Tuning a minibinder against a bacterial four-helix bundle

The target is a four-helix bundle protein from bacteria, and the site of interest runs along the faces of its helices.

Target sequence: MRNFEELDIWKQGCQLAIDLYGVTEKEPFTKDFGLRDQIRRSAVSIPSNISEKKERETVKELVRYLYISKGSAGELKTHLYIAQQIGYLDVAAYSDFAGRVTTLAKQIGGFIRKLKGTHATELADHNE

The binder has 64 residues and three helices, and starts as: DEEEEEEELLDLSFLNDDEFRKFIKKFRKMAIKQAKDILKNSDDEKERRFARRLFKLAKALRKY

Folding the sequences together gives this model.
């Protein structure tokens, strides 16, 4: 991880994925491997694209991976909504997970904006 | 610049299978490294519990 904020976001993503693996281990998810796997895949993709080792590349590539992570958060919310609508999650569980995903997505978005601001400032210092 | 970002956003077909497997392999390595580091360096039981659960997640992801 390149800084403390990034590590904290990564750890939150890991905890969310861990919790969702636990929830999707139980009925009725054991009867719908398709939706279970979609939830799990989307959840793990959030922290997977915040990996410290990928951050040896350019700032543009880092921002790209963060956008992919944010997109995965949106996909996860959609799968959780479907799970609630078909009765696999009650409203309380859906609201809890959806809120956590939303908070995480906002933190990723803020990190993207901070990186873009820093990159623009550096370019301005050299060219403008 | 902005066009490169738009290409990435448009390319958000939400990870094809090959991209997903690649990211999962890298994630598993980082997760294991972080979990080992926490268990070596932390006396905080909440952190140690997180590390143990992180190992379990990394193990579950071996199927990819």
């Amino acid at each position: 991880m390149r800084n403390f904020e990034e590590l904290d976001i990564w750890k939150q993503g890991c905890q969310l994925a861990i919790d969702l693996y636990g929830v999707t281990e139980k009925e009725p998810f054991t009867k719908d491997f398709g939706l279970r796997d979609q939830i799990r895949r989307s959840a793990v993709s959030i922290p997977s694209n915040i990996s410290e080792k990928k951050e040896r590349e350019t700032v543009k590539e880092l921002v790209r991976y963060l956008y992919i992570s944010k997109g995965s958060a949106g996909e996860l919310k959609t799968h959780l909504y479907i799970a609630q609508q078909i009765g696999y999650l009650d409203v309380a569980a859906y609201s809890d997970f959806a809120g956590r995903v939303t908070t995480l997505a906002k933190q990723i978005g803020g990190f993207i904006r901070k990186l873009k601001g820093t990159h623009a400032t550096e370019l301005a210092d050299h060219n403008e | 610049d902005e066009e490169e970002e738009e290409e990435e956003l448009l390319d958000l077909s939400f990870l094809n299978d090959d991209e997903f497997r690649k990211f999962i392999k890298k994630f598993r390595k980082m997760a294991i490294k972080q979990a080992k580091d926490i268990l070596k360096n932390s006396d905080d039981e909440k952190e140690r519990r997180f590390a143990r659960r992180l190992f379990k997640l990394a193990k579950a992801l071996r199927k990819y």

Its first helix lies near target Tyr67, Ile68 and Lys116. Its second crosses target Arg41, Val44 and Trp10, and its third follows target Cys14, Ile18 and Tyr21.

All structures and binding changes here are computed predictions, not measurements. Each design is compared with the baseline, the best design so far, and every substitution is in the binder.

Checked in silico, Phe50→Leu + Leu57→Met looks like a large downgrade. In the baseline's third helix, Phe50 covers target Lys11, Cys14 and Ile18, while Leu57 meets target Ile18 and Tyr21. Both replacements are hydrophobic, yet no reliable binding arrangement emerges, suggesting that shape matters too.

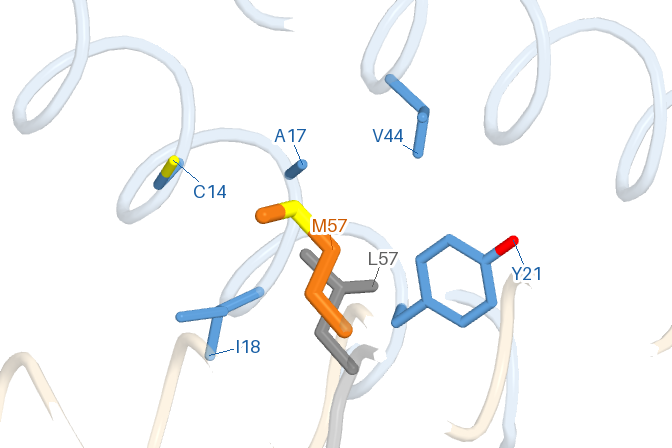
Leu57→Met overlaid on the baseline pose near target Ile18 and Tyr21, with the old side chain gray, the new one orange and target residues blue. In every panel, a dashed line is a polar contact in that particular model; the discussion ignores those that don't recur across predictions.

Following Glu5→Asp + Phe20→Ile, predicted binding is sharply reduced. Binder Glu5 normally forms a salt bridge from the first helix to target Lys116, and binder Phe20 rests against target Arg41. The variant cannot be placed with confidence. Aspartate's shorter reach or the missing aromatic face could be responsible.

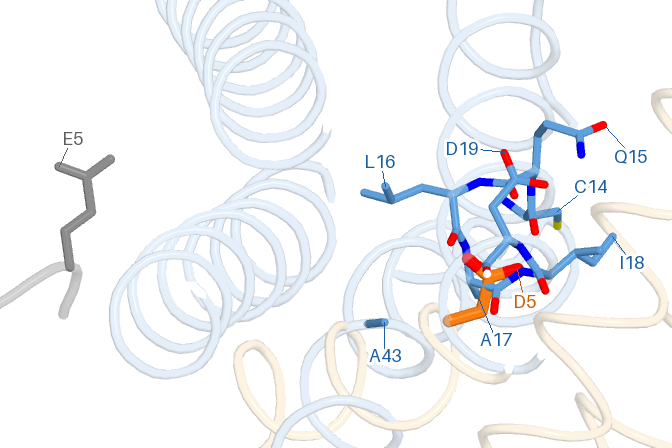
Glu5→Asp overlaid on the baseline pose, with target residues including Cys14, Gln15 and Ile18.

Phe23→Ile + Leu61→Met is expected to lower affinity greatly. In the baseline, second-helix Phe23 touches target Asn49 and Tyr65, and third-helix Leu61 touches target Val44. With both changed, the complex is too uncertain to show which loss matters.

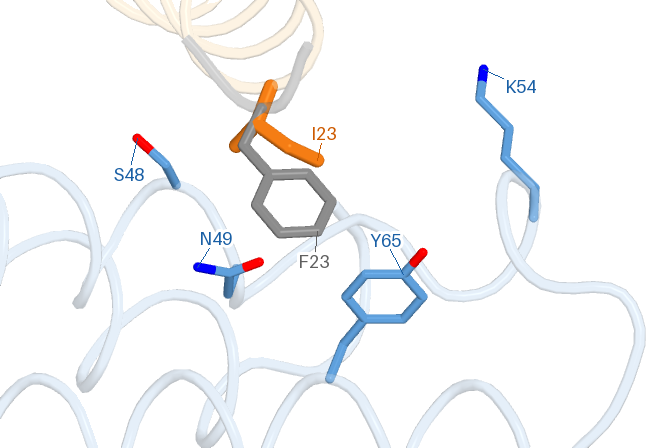
Phe23→Ile with target Ser48, Asn49, Lys54 and Tyr65.

After Phe20→Val + Phe50→Trp, the binder likely binds far more loosely. One ring disappears from beside target Arg41 while another grows beside target Cys14 and Ile18, and no dependable pose results. A gap at the first spot or crowding at the second is plausible.

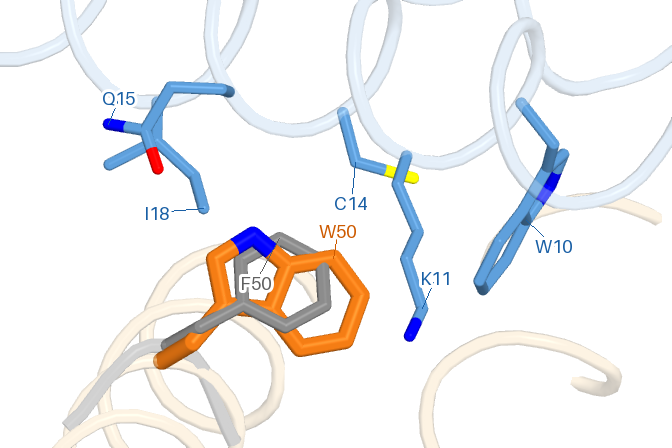
Phe50→Trp with target Trp10, Lys11, Cys14, Gln15 and Ile18.

The variant Asp11→Ser + Ser13→Gly shows a predicted gain in affinity and becomes the baseline. Binder position 11, late in the first helix, has no consistent target contact either way. In the following loop, Gly13 now grazes target Ser72 and Glu75. That explains little, though glycine's flexibility may help the loop settle.

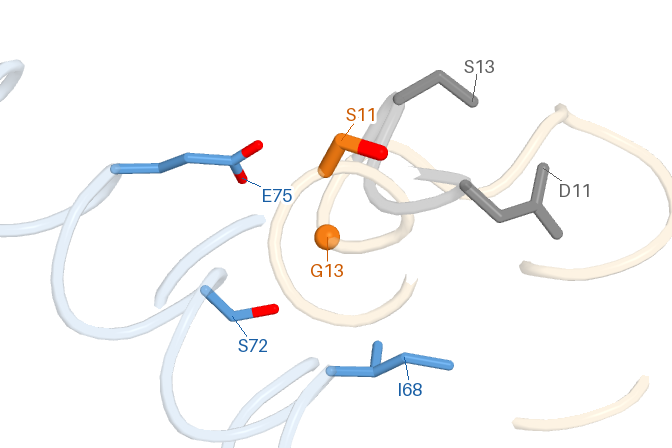
Asp11→Ser + Ser13→Gly near target Ile68, Ser72 and Glu75, with the old binder overlaid on the new pose.

Incorporating Phe23→Tyr + Phe27→Ile is predicted to reduce affinity severely. Binder Phe27, midway along the second helix, nestles among target Trp10, Cys14, Val44, Pro47 and Ser48, while binder Phe23 leans on target Tyr65. Isoleucine may fit poorly, or tyrosine's hydroxyl may intrude, but there is no trustworthy pose to check.

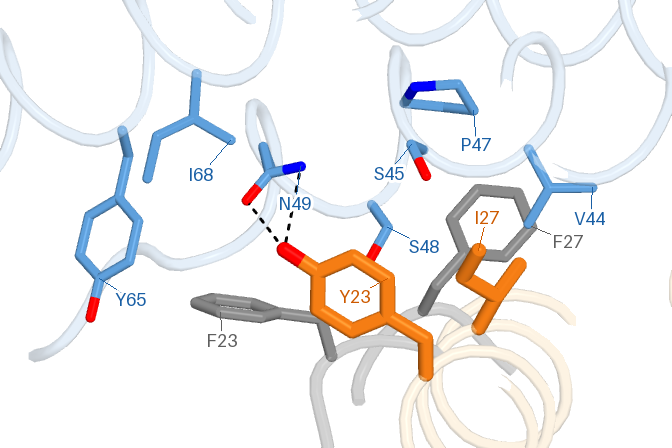
Phe23→Tyr + Phe27→Ile with target Val44, Pro47, Ser48 and Tyr65.

In silico, Phe23→Lys + Phe27→His looks like a major downgrade. Binder Lys23 still touches target Tyr65, adding a hydrogen bond to it and a salt bridge to target Glu52. Binder His27 hydrogen-bonds to target Trp10 but gives up the packing against target Cys14 and Val44. New polar bonds need not help, perhaps because their partners must first shed water.

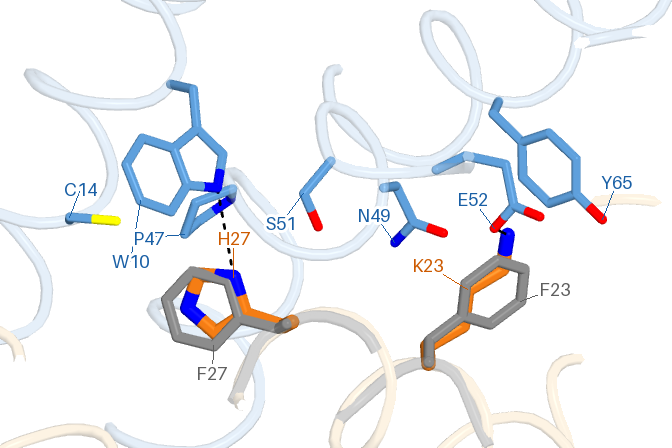
Phe23→Lys + Phe27→His with target Trp10, Cys14, Glu52 and Tyr65.

Following Phe27→Thr + Leu54→Phe, modelled binding falls steeply. Both original residues press against target Trp10 and Cys14, from the binder's second and third helices. Enlarging one apparently does not make up for shrinking the other, and the binder's placement becomes uncertain.

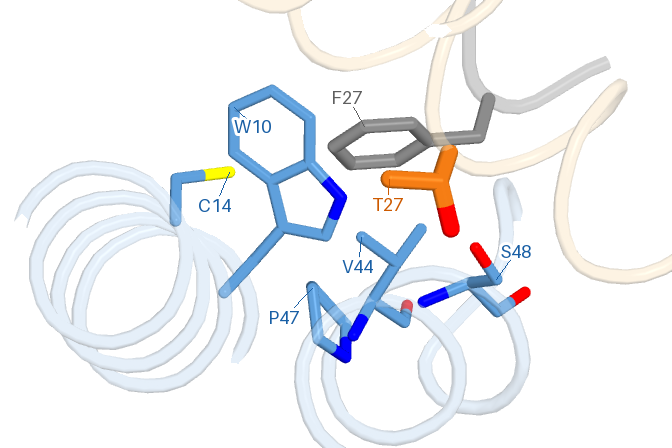
Phe27→Thr overlaid on the baseline pose among target Trp10, Cys14, Val44, Pro47 and Ser48.

Leu15→Pro + Arg53→Gly is expected to raise affinity, and both substitutions are kept. In the binder's loop, Pro15 retains leucine's contact with target Ile68 but loses the backbone hydrogen bond to target Arg41. Third-helix Gly53 only skims target Ile18, where arginine packed. Elsewhere, binder Glu6 gains a salt bridge to target Lys70, and binder Leu10 replaces Leu12 against target Ile68. Proline may shape the loop so that the first helix sits better, though its effect is not isolated.

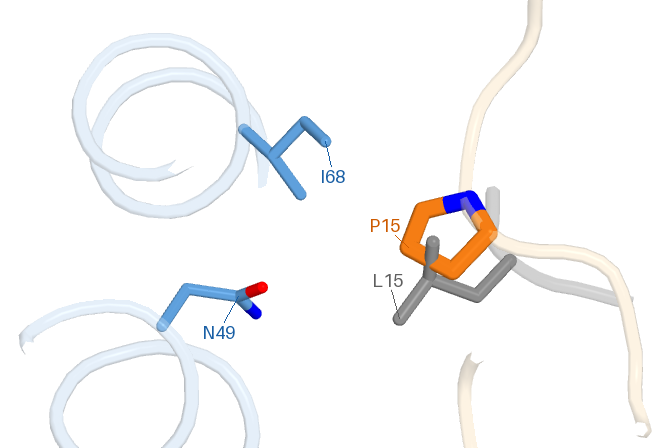
Leu15→Pro with target Asn49 and Ile68.

After Ala31→Leu + Leu54→His, the binder likely binds much more loosely. In the baseline, second-helix Ala31 just brushes target Trp10, and Leu54 now lies against target Cys14 and Ile18. Extra bulk at the first position or polarity at the second could explain why no convincing complex appears.

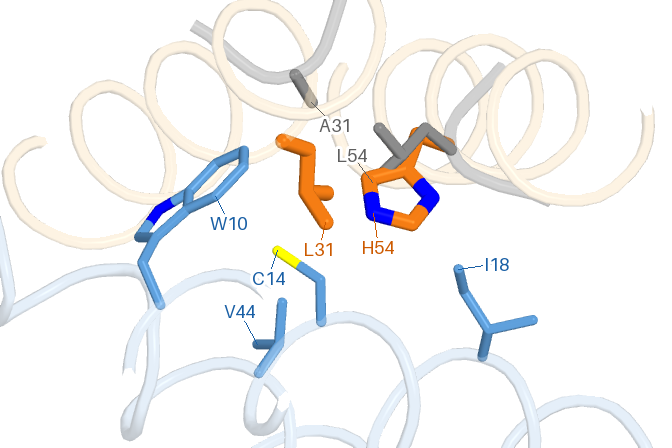
Ala31→Leu + Leu54→His overlaid on the baseline pose near target Trp10, Cys14 and Ile18.

The variant Phe23→Ile + Lys26→Arg gains computed affinity and becomes the baseline. Binder position 23 trades target Asn49 and Tyr65 for Ser48 and Glu52. A turn along the helix, binder Lys26 hardly reached target Lys53, whereas arginine forms a salt bridge with target Glu52 and meets target Glu55, despite the like charge of target Arg56 nearby. Ile23 fared badly alongside Met61 on an earlier baseline, so its partner or its background probably made the difference.

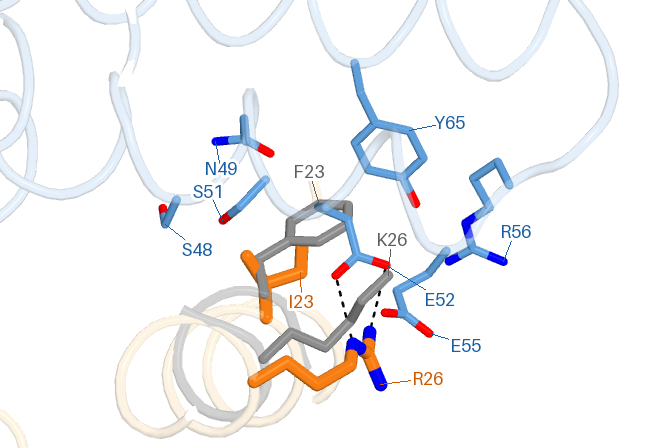
Phe23→Ile + Lys26→Arg with target Ser48, Glu52, Glu55 and Arg56.

Incorporating Glu6→Trp + Phe27→Asn is predicted to leave affinity about the same, so the baseline stands. Binder Trp6 gives up the salt bridge to target Lys70 and lies against target Lys60, Val63 and Lys116. Binder Asn27 exchanges much of the ring's packing for hydrogen bonds to target Trp10 and Ser48. Either those bonds compensate, or the tryptophan offsets a loss.

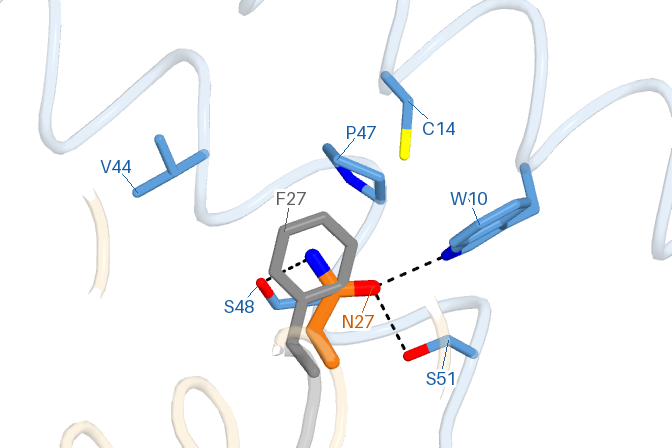
Phe27→Asn with target Trp10, Val44, Ser48 and Ser51.

Checked computationally, Glu5→Tyr + Phe20→Tyr looks like a steep downgrade. The binder adopts a different pose. Its position 5 leaves target Tyr67 and Lys116 for Arg2, and its position 20 leaves target Arg41 for faint contact with Gln15 and Ile18. One or both original residues probably help orient the binder.

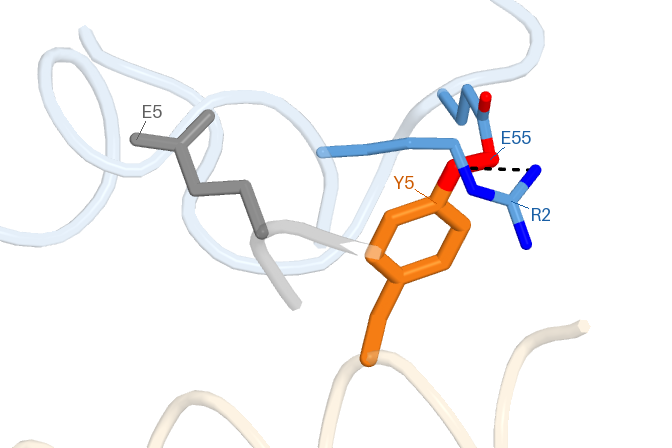
Glu5→Tyr with target Arg2 and Glu55, with the old binder overlaid on the new pose.

Following Glu6→Ser + Leu54→Glu, predicted binding is greatly reduced. Serine cannot keep the salt bridge to target Lys70, and glutamate would bring a charge to the nonpolar patch at target Cys14 and Ile18. Either could hurt, but the pose is too doubtful to tell.

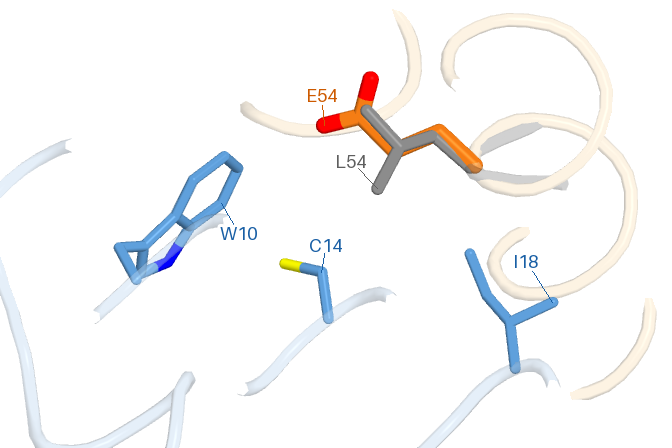
Leu54→Glu with target Trp10, Cys14 and Ile18.

Met30→Glu + Gln34→Met is expected to leave affinity roughly intact and is not carried forward. Both second-helix positions stay against target Trp10. Binder Glu30 hydrogen-bonds to target Ser51, where methionine packed, and binder Met34 also reaches target Lys11. These modest gains may be offset by binder Glu5 losing its hydrogen bond to target Tyr67.

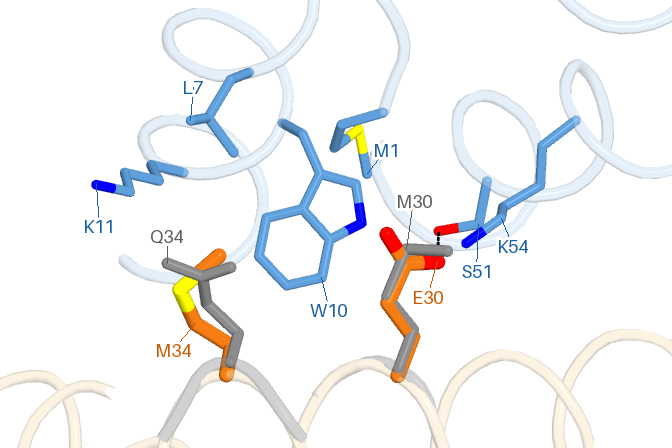
Met30→Glu + Gln34→Met with target Trp10, Lys11 and Ser51.

After Leu9→Tyr + Leu54→Tyr, the binder likely binds far more weakly. First-helix Tyr9 extends beyond target Tyr67 to Lys60, Val63 and Arg64, and binder Tyr54 adds target Trp10. However, binder Phe50 loses target Lys11 and Cys14, suggesting that a larger ring can win contacts at a neighbor's expense.

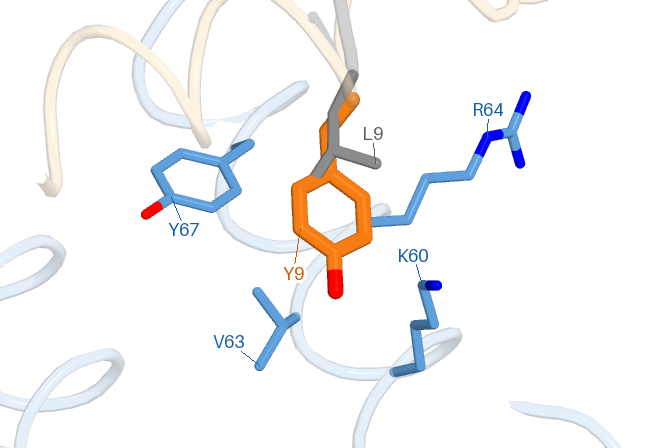
Leu9→Tyr with target Lys60, Val63, Arg64 and Tyr67.

The best design carries Asp11→Ser + Ser13→Gly + Leu15→Pro + Phe23→Ile + Lys26→Arg + Arg53→Gly. It is predicted to bind far better than the starting design, with a confidently modelled interface.

Final sequence: DEEEEEEELLSLGFPNDDEFRKIIKRFRKMAIKQAKDILKNSDDEKERRFARGLFKLAKALRKY

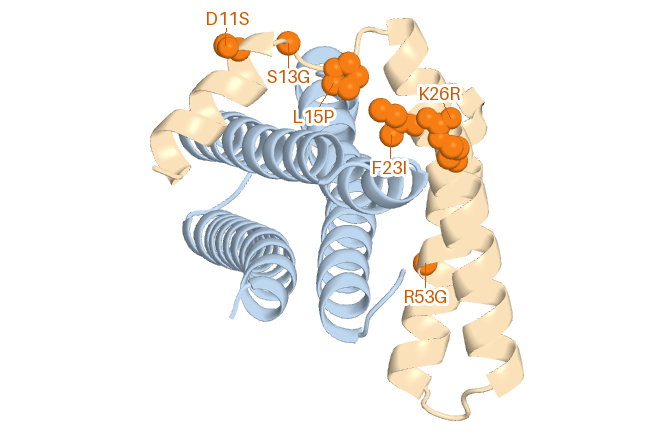
The final complex, with the target pale blue, the binder pale orange and side chains that differ from the start as orange spheres.

The predictions favor a hydrophobic third helix, with binder Phe50, Leu54, Leu57 and Leu61 covering target Cys14, Ile18, Tyr21 and Val44. On the second helix, they favor Phe20 against target Arg41 and Phe27 beside target Trp10, although Asn27 is tolerated alongside Trp6. Binder positions 30 and 34 appear more forgiving.

Around this core, the favored design matches charges: binder Glu2, Glu5, Glu6, Asp17 and Arg26 pair with target Arg113, Lys116, Lys70, Arg41 and Glu52, respectively. Binder Leu9, Leu10 and a loop containing Gly13 and Pro15 cover target Tyr67 and Ile68.

The predictions argue against bulky or polar replacements for binder Leu54, and against disturbing binder Glu5, Phe20 or Phe50. Every design that changes one of these fares far worse, though always with a second substitution that may share the blame.